# A nanobody against a HalOD1 output domain

A surface that mixes hydrocarbon with charge poses a chemical problem: a binder must cover the nonpolar groups without stripping water from polar ones it cannot pair. Here that surface spans helices and loops of the HalOD1 output domain-containing protein from Salinigranum, and the binder is a nanobody. All structures and binding effects are computed, and none is measured.

Target sequence: MNTTGTAHVRQDDTVLVTRSFTDEQPSKSILHAFAELDVDLFGTEELLADVVDPDALDELLRTADGRIRASMVLWDHPVVVTSDVVRVFDPATDGE

Starting nanobody: QVQLVETGGGLVQPGGSLKLSCAASGSGFFFYLMGWYRQAPGKQRELVATMFVDKPKYSEDSVKGRFTISRDNAKNTVYLQMNSLKPEDTAVYYCNAKTLGGGGYDYWGQGTQVTVSS

Folding the sequences together gives this model.
Amino acid sequence: MNTTGTAHVRQDDTVLVTRSFTDEQPSKSILHAFAELDVDLFGTEELLADVVDPDALDELLRTADGRIRASMVLWDHPVVVTSDVVRVFDPATDGE
Amino acid sequence: QVQLVETGGGLVQPGGSLKLSCAASGSGFFFYLMGWYRQAPGKQRELVATMFVDKPKYSEDSVKGRFTISRDNAKNTVYLQMNSLKPEDTAVYYCNAKTLGGGGYDYWGQGTQVTVSS
Repeated sequence: MNTTGTAHVRQDDTVLVTRSFTDEQPSKSILHAFAELDVDLFGTEELLADVVDPDALDELLRTADGRIRASMVLWDHPVVVTSDVVRVFDPATDGE
Repeated sequence: QVQLVETGGGLVQPGGSLKLSCAASGSGFFFYLMGWYRQAPGKQRELVATMFVDKPKYSEDSVKGRFTISRDNAKNTVYLQMNSLKPEDTAVYYCNAKTLGGGGYDYWGQGTQVTVSS
């Protein structure tokens, strides 16, 4: 589904991984979620740090008391992360 | 800055085994995409195995089942266990790390020689 006027990607039935975590940094949990997807990162030029500072993300979410979620596109996948859950979505395509 | 030091190479007879180690310096080891490459005389460097987080991948069927990559995050070390070695495995083996948590550089070790001969 295409976004209209916002940087928001949405598809029905599109969550590929939901990872709940405790006592783990959100930035590490993002990497674990992608490891479950068996994504081939050999030759990629995009890094988590190119999208967001991992230390800053971890600190922001740690102090937000559950009231903040971060959304990003990483390795062609939309990602939503909070202080205790990561969701990785299917790469956005048309409205099929 | 990341420094990589490979150890464990040597001379071994066909059918033998070796275990290579690559110790990484610096913080953030968990975020490294670790890999083993090899370069035989007169050939281009080729990928052998990678480790992303806890997920290994192997480049070809000829090494799959004989080689095992593993990591120890407490020691900042990645290993390559090589079993059933054949003369065609003779090469210099290089450790590679690509930092995924800022900086974005490939880092290479100096390499360790593996020689398989009668």

Numbering runs sequentially along each chain, not by an antibody scheme. Each mutant is built on and compared with the reference, the best design so far.

## K55Y

Modeling suggests that K55Y costs affinity. The binder's Lys55, in CDR2, lies against target Ala35. The tyrosine mutant cannot be placed reliably on the target, so the cause is uncertain.

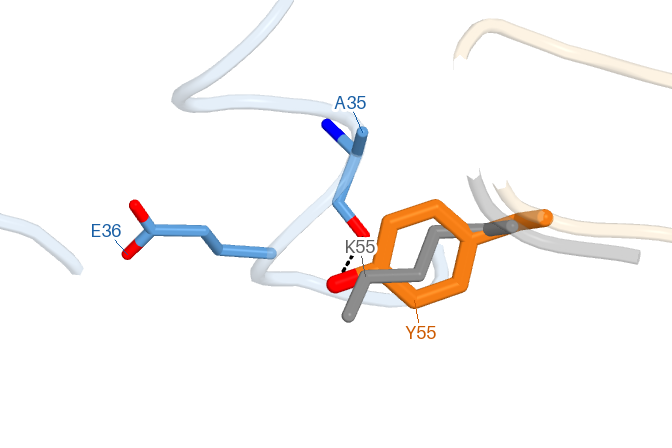
K55Y near target Ala35 and Glu36, with the old side chain gray, the new one orange and target residues blue. These views use one predicted model apiece and draw its polar contacts as dashes; the description keeps to bonds found in a majority of the models.

## F52H and G104L

The binder bearing F52H and G104L is predicted to underperform the reference. Its original Phe52 contacts target Leu31, Phe34, Ala35, Leu41 and Trp75, while Gly104 in CDR3 grazes target Leu47. Polar histidine may suit that nonpolar patch poorly, but no dependable complex emerges, and either mutation could be responsible.

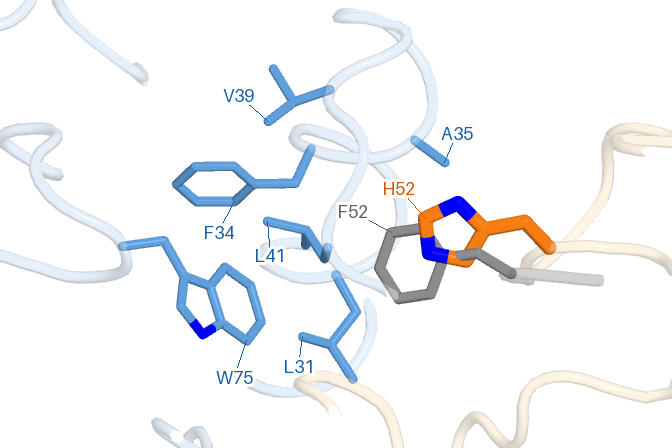
F52H with target Leu31, Phe34, Ala35, Leu41 and Trp75.

## D54E

D54E probably makes no real difference to computed affinity. Binder Asp54 only brushes target Ala35, and the longer glutamate finds no lasting partner. The reference stands.

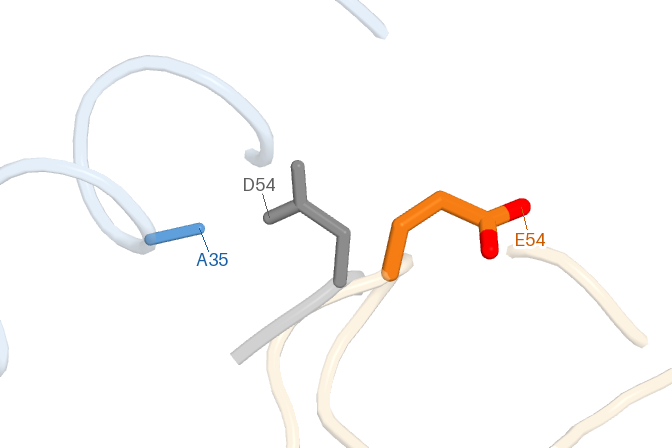
D54E beside target Ala35.

## P56A and K57R

The P56A/K57R mutant is predicted to bind about as well as the reference. Neither proline nor alanine at binder position 56 holds a target contact. Arg57 preserves the lysine's salt bridge to target Asp38 and also touches Asp40, so either cation seems to serve. Neither mutation is kept.

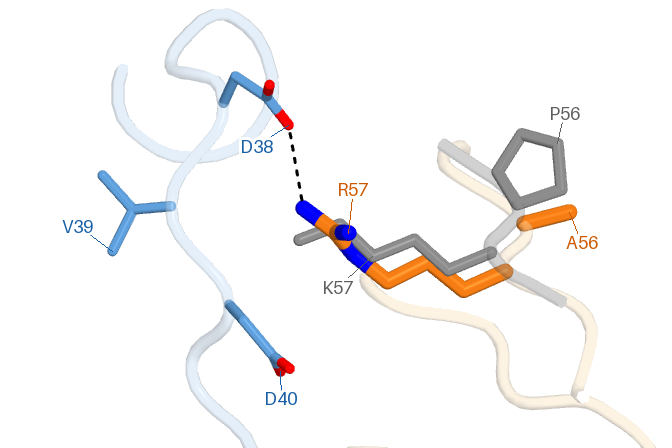
P56A and K57R with target Asp38, Val39 and Asp40.

## G101L and G102Y

For the G101L/G102Y mutant, predicted affinity rises. Both CDR3 glycines merely skim target Ala49. Their replacements fill out the interface: Leu101 meets target Leu31 and Leu48, and Tyr102 rests on Ala49 and Pro54.

Backbone hydrogen bonds also form, from binder Leu101 to target Ala49 and from binder Leu100 to target Leu48. Leu100 shifts from target Leu47 to Trp75, which binder Phe52 releases. Added burial and backbone pairing plausibly explain the gain, and the pair becomes part of the reference.

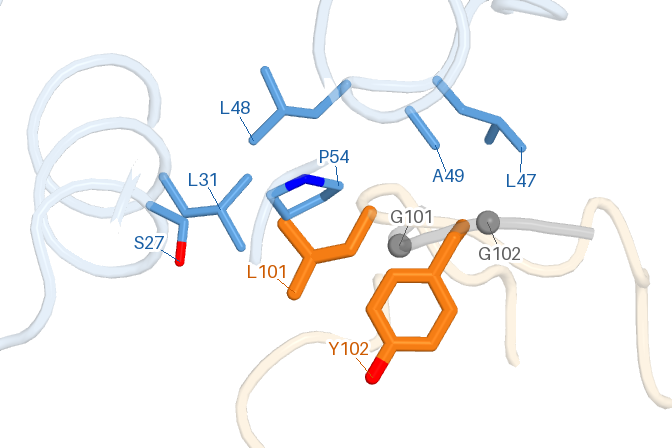
G101L and G102Y with target Leu31, Leu48, Ala49 and Pro54.

## F52Y and L101F

Together, F52Y and L101F leave modeled binding essentially unmoved. Binder Tyr52 trades the helical contacts for target Val39, Leu41 and Phe42, hydrogen-bonding to the backbone of the first two. Phe101 adds target Ser27, Lys28 and Pro54, but the binder's CDR1 phenylalanines lose contacts. Gains and losses may cancel, and the reference is unchanged.

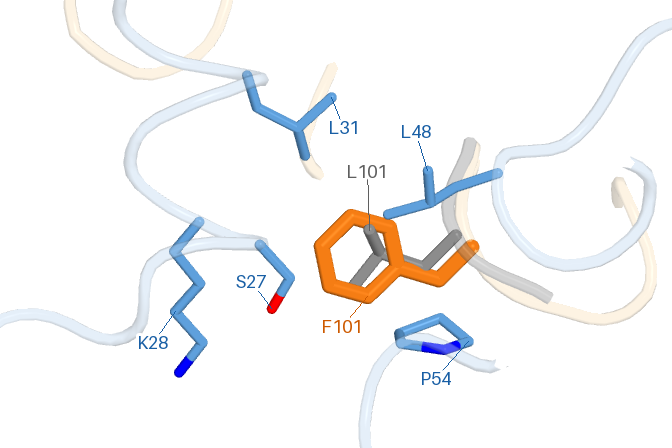
L101F with target Ser27, Lys28, Leu31, Leu48 and Pro54.

## F31L and L100Q

Modeling indicates that F31L with L100Q loses a great deal of affinity. In the reference, binder Phe31 covers target Lys28 and Leu31, and Leu100 nestles among target Leu31, Leu41 and Trp75. Burying a polar amide there would be costly, but the mutant's placement is unreliable and the smaller residue at 31 may share the blame.

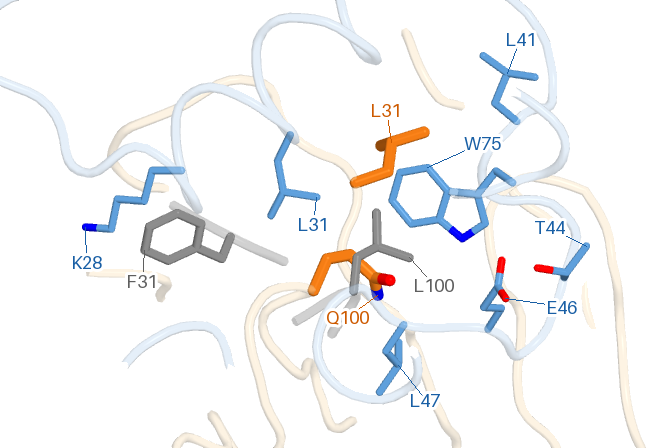
F31L and L100Q with target Lys28, Leu31, Leu41 and Trp75.

## F52L

The binder bearing F52L is predicted to outperform the reference by a wide margin, and replaces it. Binder Phe52 touches target Leu31, Phe34, Ala35 and Leu41, whereas leucine retains only Ala35. Elsewhere, binder Lys57 gains a hydrogen bond to the backbone of target Leu37, and Leu101 reaches target Lys28. The smaller residue may let the surrounding loops settle, though the contacts alone do not explain so large a gain.

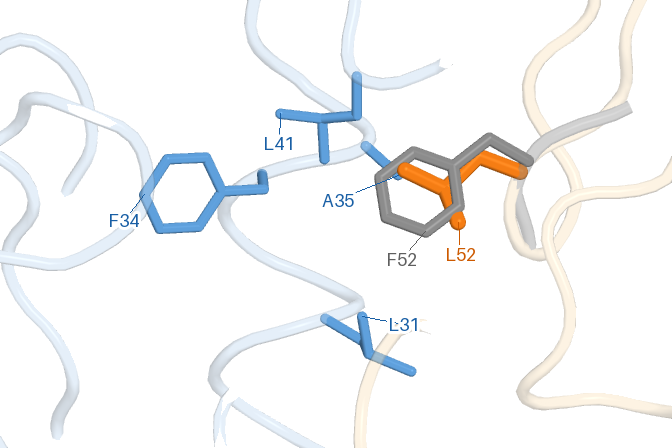
F52L with target Leu31, Phe34, Ala35 and Leu41.

## K98E

K98E probably brings a large loss of computed affinity. Binder Lys98, in CDR3, lies along target Phe42 and Thr44 and hydrogen-bonds to the Thr44 backbone. Glutamate scarcely reaches this loop. It cannot donate a hydrogen bond to a carbonyl, and its charge is likely unwelcome on an acid-rich target.

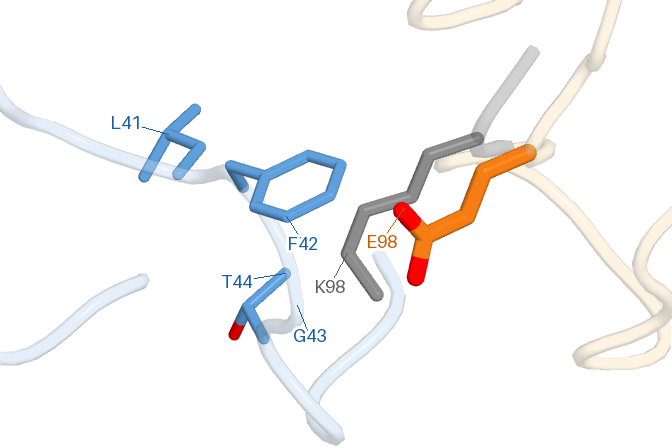
K98E with target Phe42, Gly43 and Thr44.

## F31L and V53E

The F31L/V53E mutant is predicted to bind far worse. Both binder positions lose contact with target Leu31, although Glu53 hydrogen-bonds to target His32. Binder Lys55 also loses its salt bridge to target Glu36. One new polar bond seems poor payment for these losses, though the two mutations cannot be judged separately.

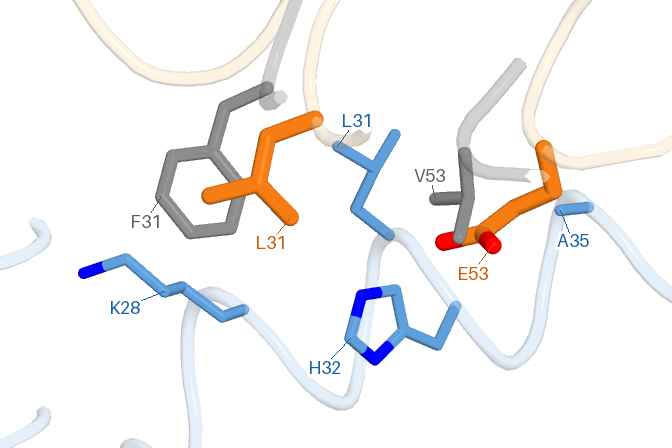
F31L and V53E with target Lys28, Leu31, His32 and Ala35.

## L101I and Y102F

For the L101I/Y102F mutant, modeled affinity falls. Binder Ile101 keeps the backbone bond to target Ala49 and exchanges Lys28 for Pro54. In the current reference, binder Tyr102 hydrogen-bonds to target Lys28 and Asp55, and phenylalanine makes neither bond. The missing hydroxyl is a likely cause, though isoleucine's different branching may contribute.

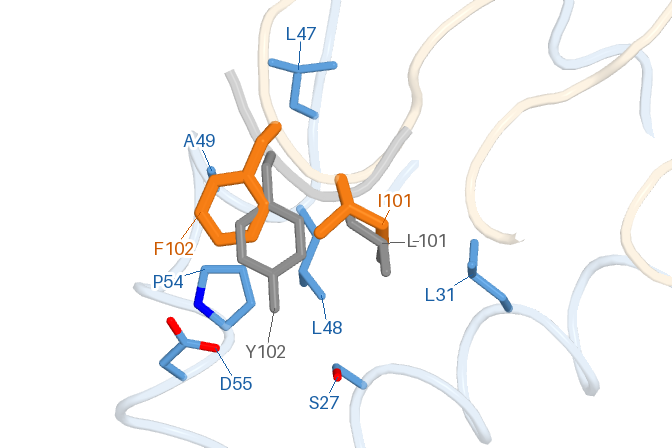
L101I and Y102F with target Leu31, Leu48, Ala49, Pro54 and Asp55.

## Y102R

Y102R pushes predicted binding downward. The binder's arginine forms a salt bridge with target Asp55 but gives up tyrosine's hydrogen bond to Lys28 and its packing on Pro54. An ion pair apparently cannot replace a ring that both packs and presents a hydroxyl.

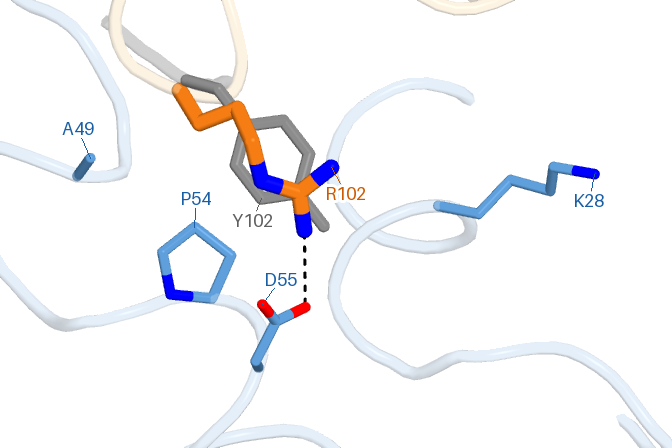
Y102R with target Lys28, Pro54 and Asp55.

## F30H and L52V

Modeling suggests that F30H with L52V sacrifices much affinity. Binder Phe30 leans on target His32, a contact histidine does not sustain. Val52 keeps target Ala35 and adds Phe42, while binder Phe31 comes away from target Lys28 and Leu31. Disturbed CDR1 packing could account for the loss, whichever mutation causes it.

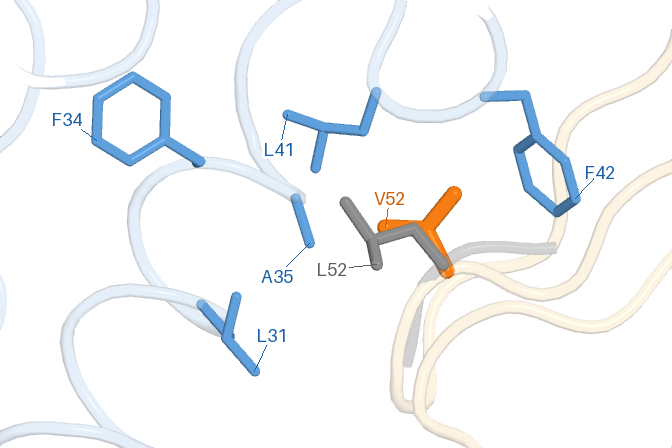
L52V with target Leu31, Ala35 and Phe42.

## L52W

The binder bearing L52W is predicted to fall far short of the reference. Tryptophan adds target Leu31 to the Ala35 contact, but binder Val53 loses target Leu31 and His32, and binder Leu33 loses target Leu41. The bulky indole seems to displace its neighbors, consistent with the advantage of leucine over phenylalanine.

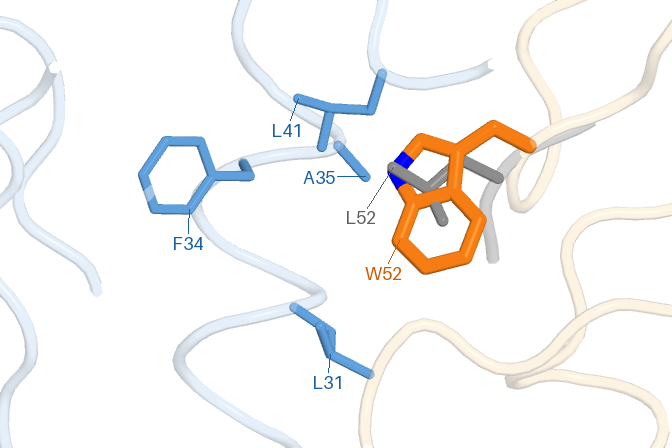
L52W with target Leu31, Phe34, Ala35 and Leu41.

## N96T and G103R

N96T with G103R probably gains affinity in the model. Binder position 96 has no persistent target contact before or after. Where Gly103 only grazes target Leu47 and Ala49, arginine lies across both, hydrogen-bonds to the Ala49 backbone and forms a salt bridge with Asp50. These contacts point to arginine, although an indirect effect of threonine remains possible. Both enter the reference.

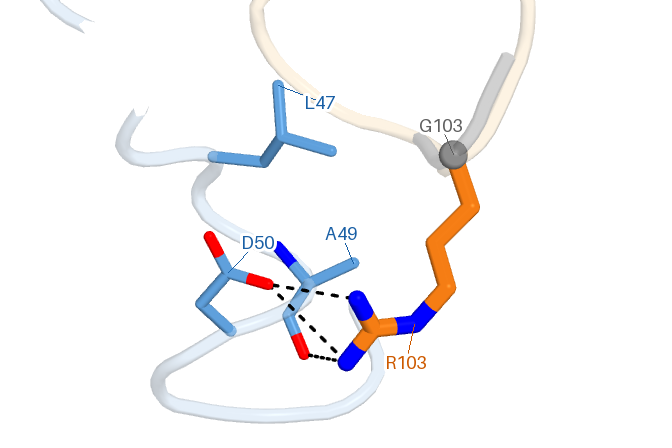
G103R with target Leu47, Ala49 and Asp50.

## K98F and Y102F

The K98F/Y102F mutant is expected to bind less well. Binder Phe98 retains target Phe42 but loses Thr44 and the hydrogen bond to its backbone. Phe102 still covers target Pro54 and Asp55, without bonding to Lys28 or Asp55. At both positions, packing appears insufficient without the polar group, though their separate costs are unknown.

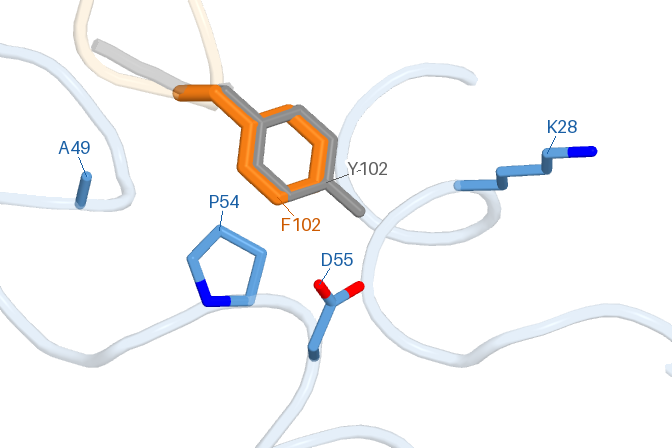
Y102F with target Lys28, Pro54 and Asp55.

## The resulting design

The best design carries F52L, N96T, G101L, G102Y and G103R. It is predicted to bind far better than the starting nanobody, with a confidently modeled interface.

Final nanobody: QVQLVETGGGLVQPGGSLKLSCAASGSGFFFYLMGWYRQAPGKQRELVATMLVDKPKYSEDSVKGRFTISRDNAKNTVYLQMNSLKPEDTAVYYCTAKTLLYRGYDYWGQGTQVTVSS

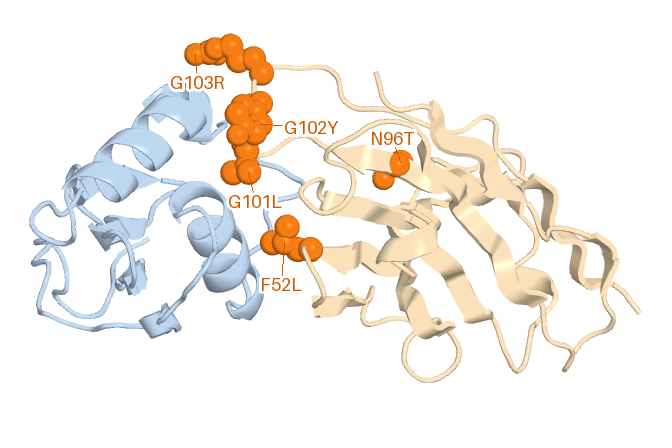
The final complex, with the target pale blue, the binder pale orange and side chains that differ from the start as orange spheres.

## What the target asks of a binder

The predictions favor nonpolar cover around target Leu31, supplied by binder Phe31, Val53, Leu100 and Leu101, with Phe30 on neighboring target His32. Binder positions 100 and 101 also pair their backbone with target Leu48 and Ala49. At binder position 52, leucine is preferred to the bulkier phenylalanine and tryptophan.

Around this core, the favored side chains both pack and make polar bonds: binder Lys98 at target Thr44, Tyr102 at Lys28, Pro54 and Asp55, Arg103 at Ala49 and Asp50, and Lys55 at Ala35 and Glu36. The substitutions tried at binder positions 54, 56 and 57 matter little.

The predictions argue against an acid at binder position 98, arginine at 102 and tyrosine at 55. Less certainly, because the evidence comes from double mutants, they disfavor polar residues at 30, 53 and 100, leucine at 31 and loss of the Tyr102 hydroxyl.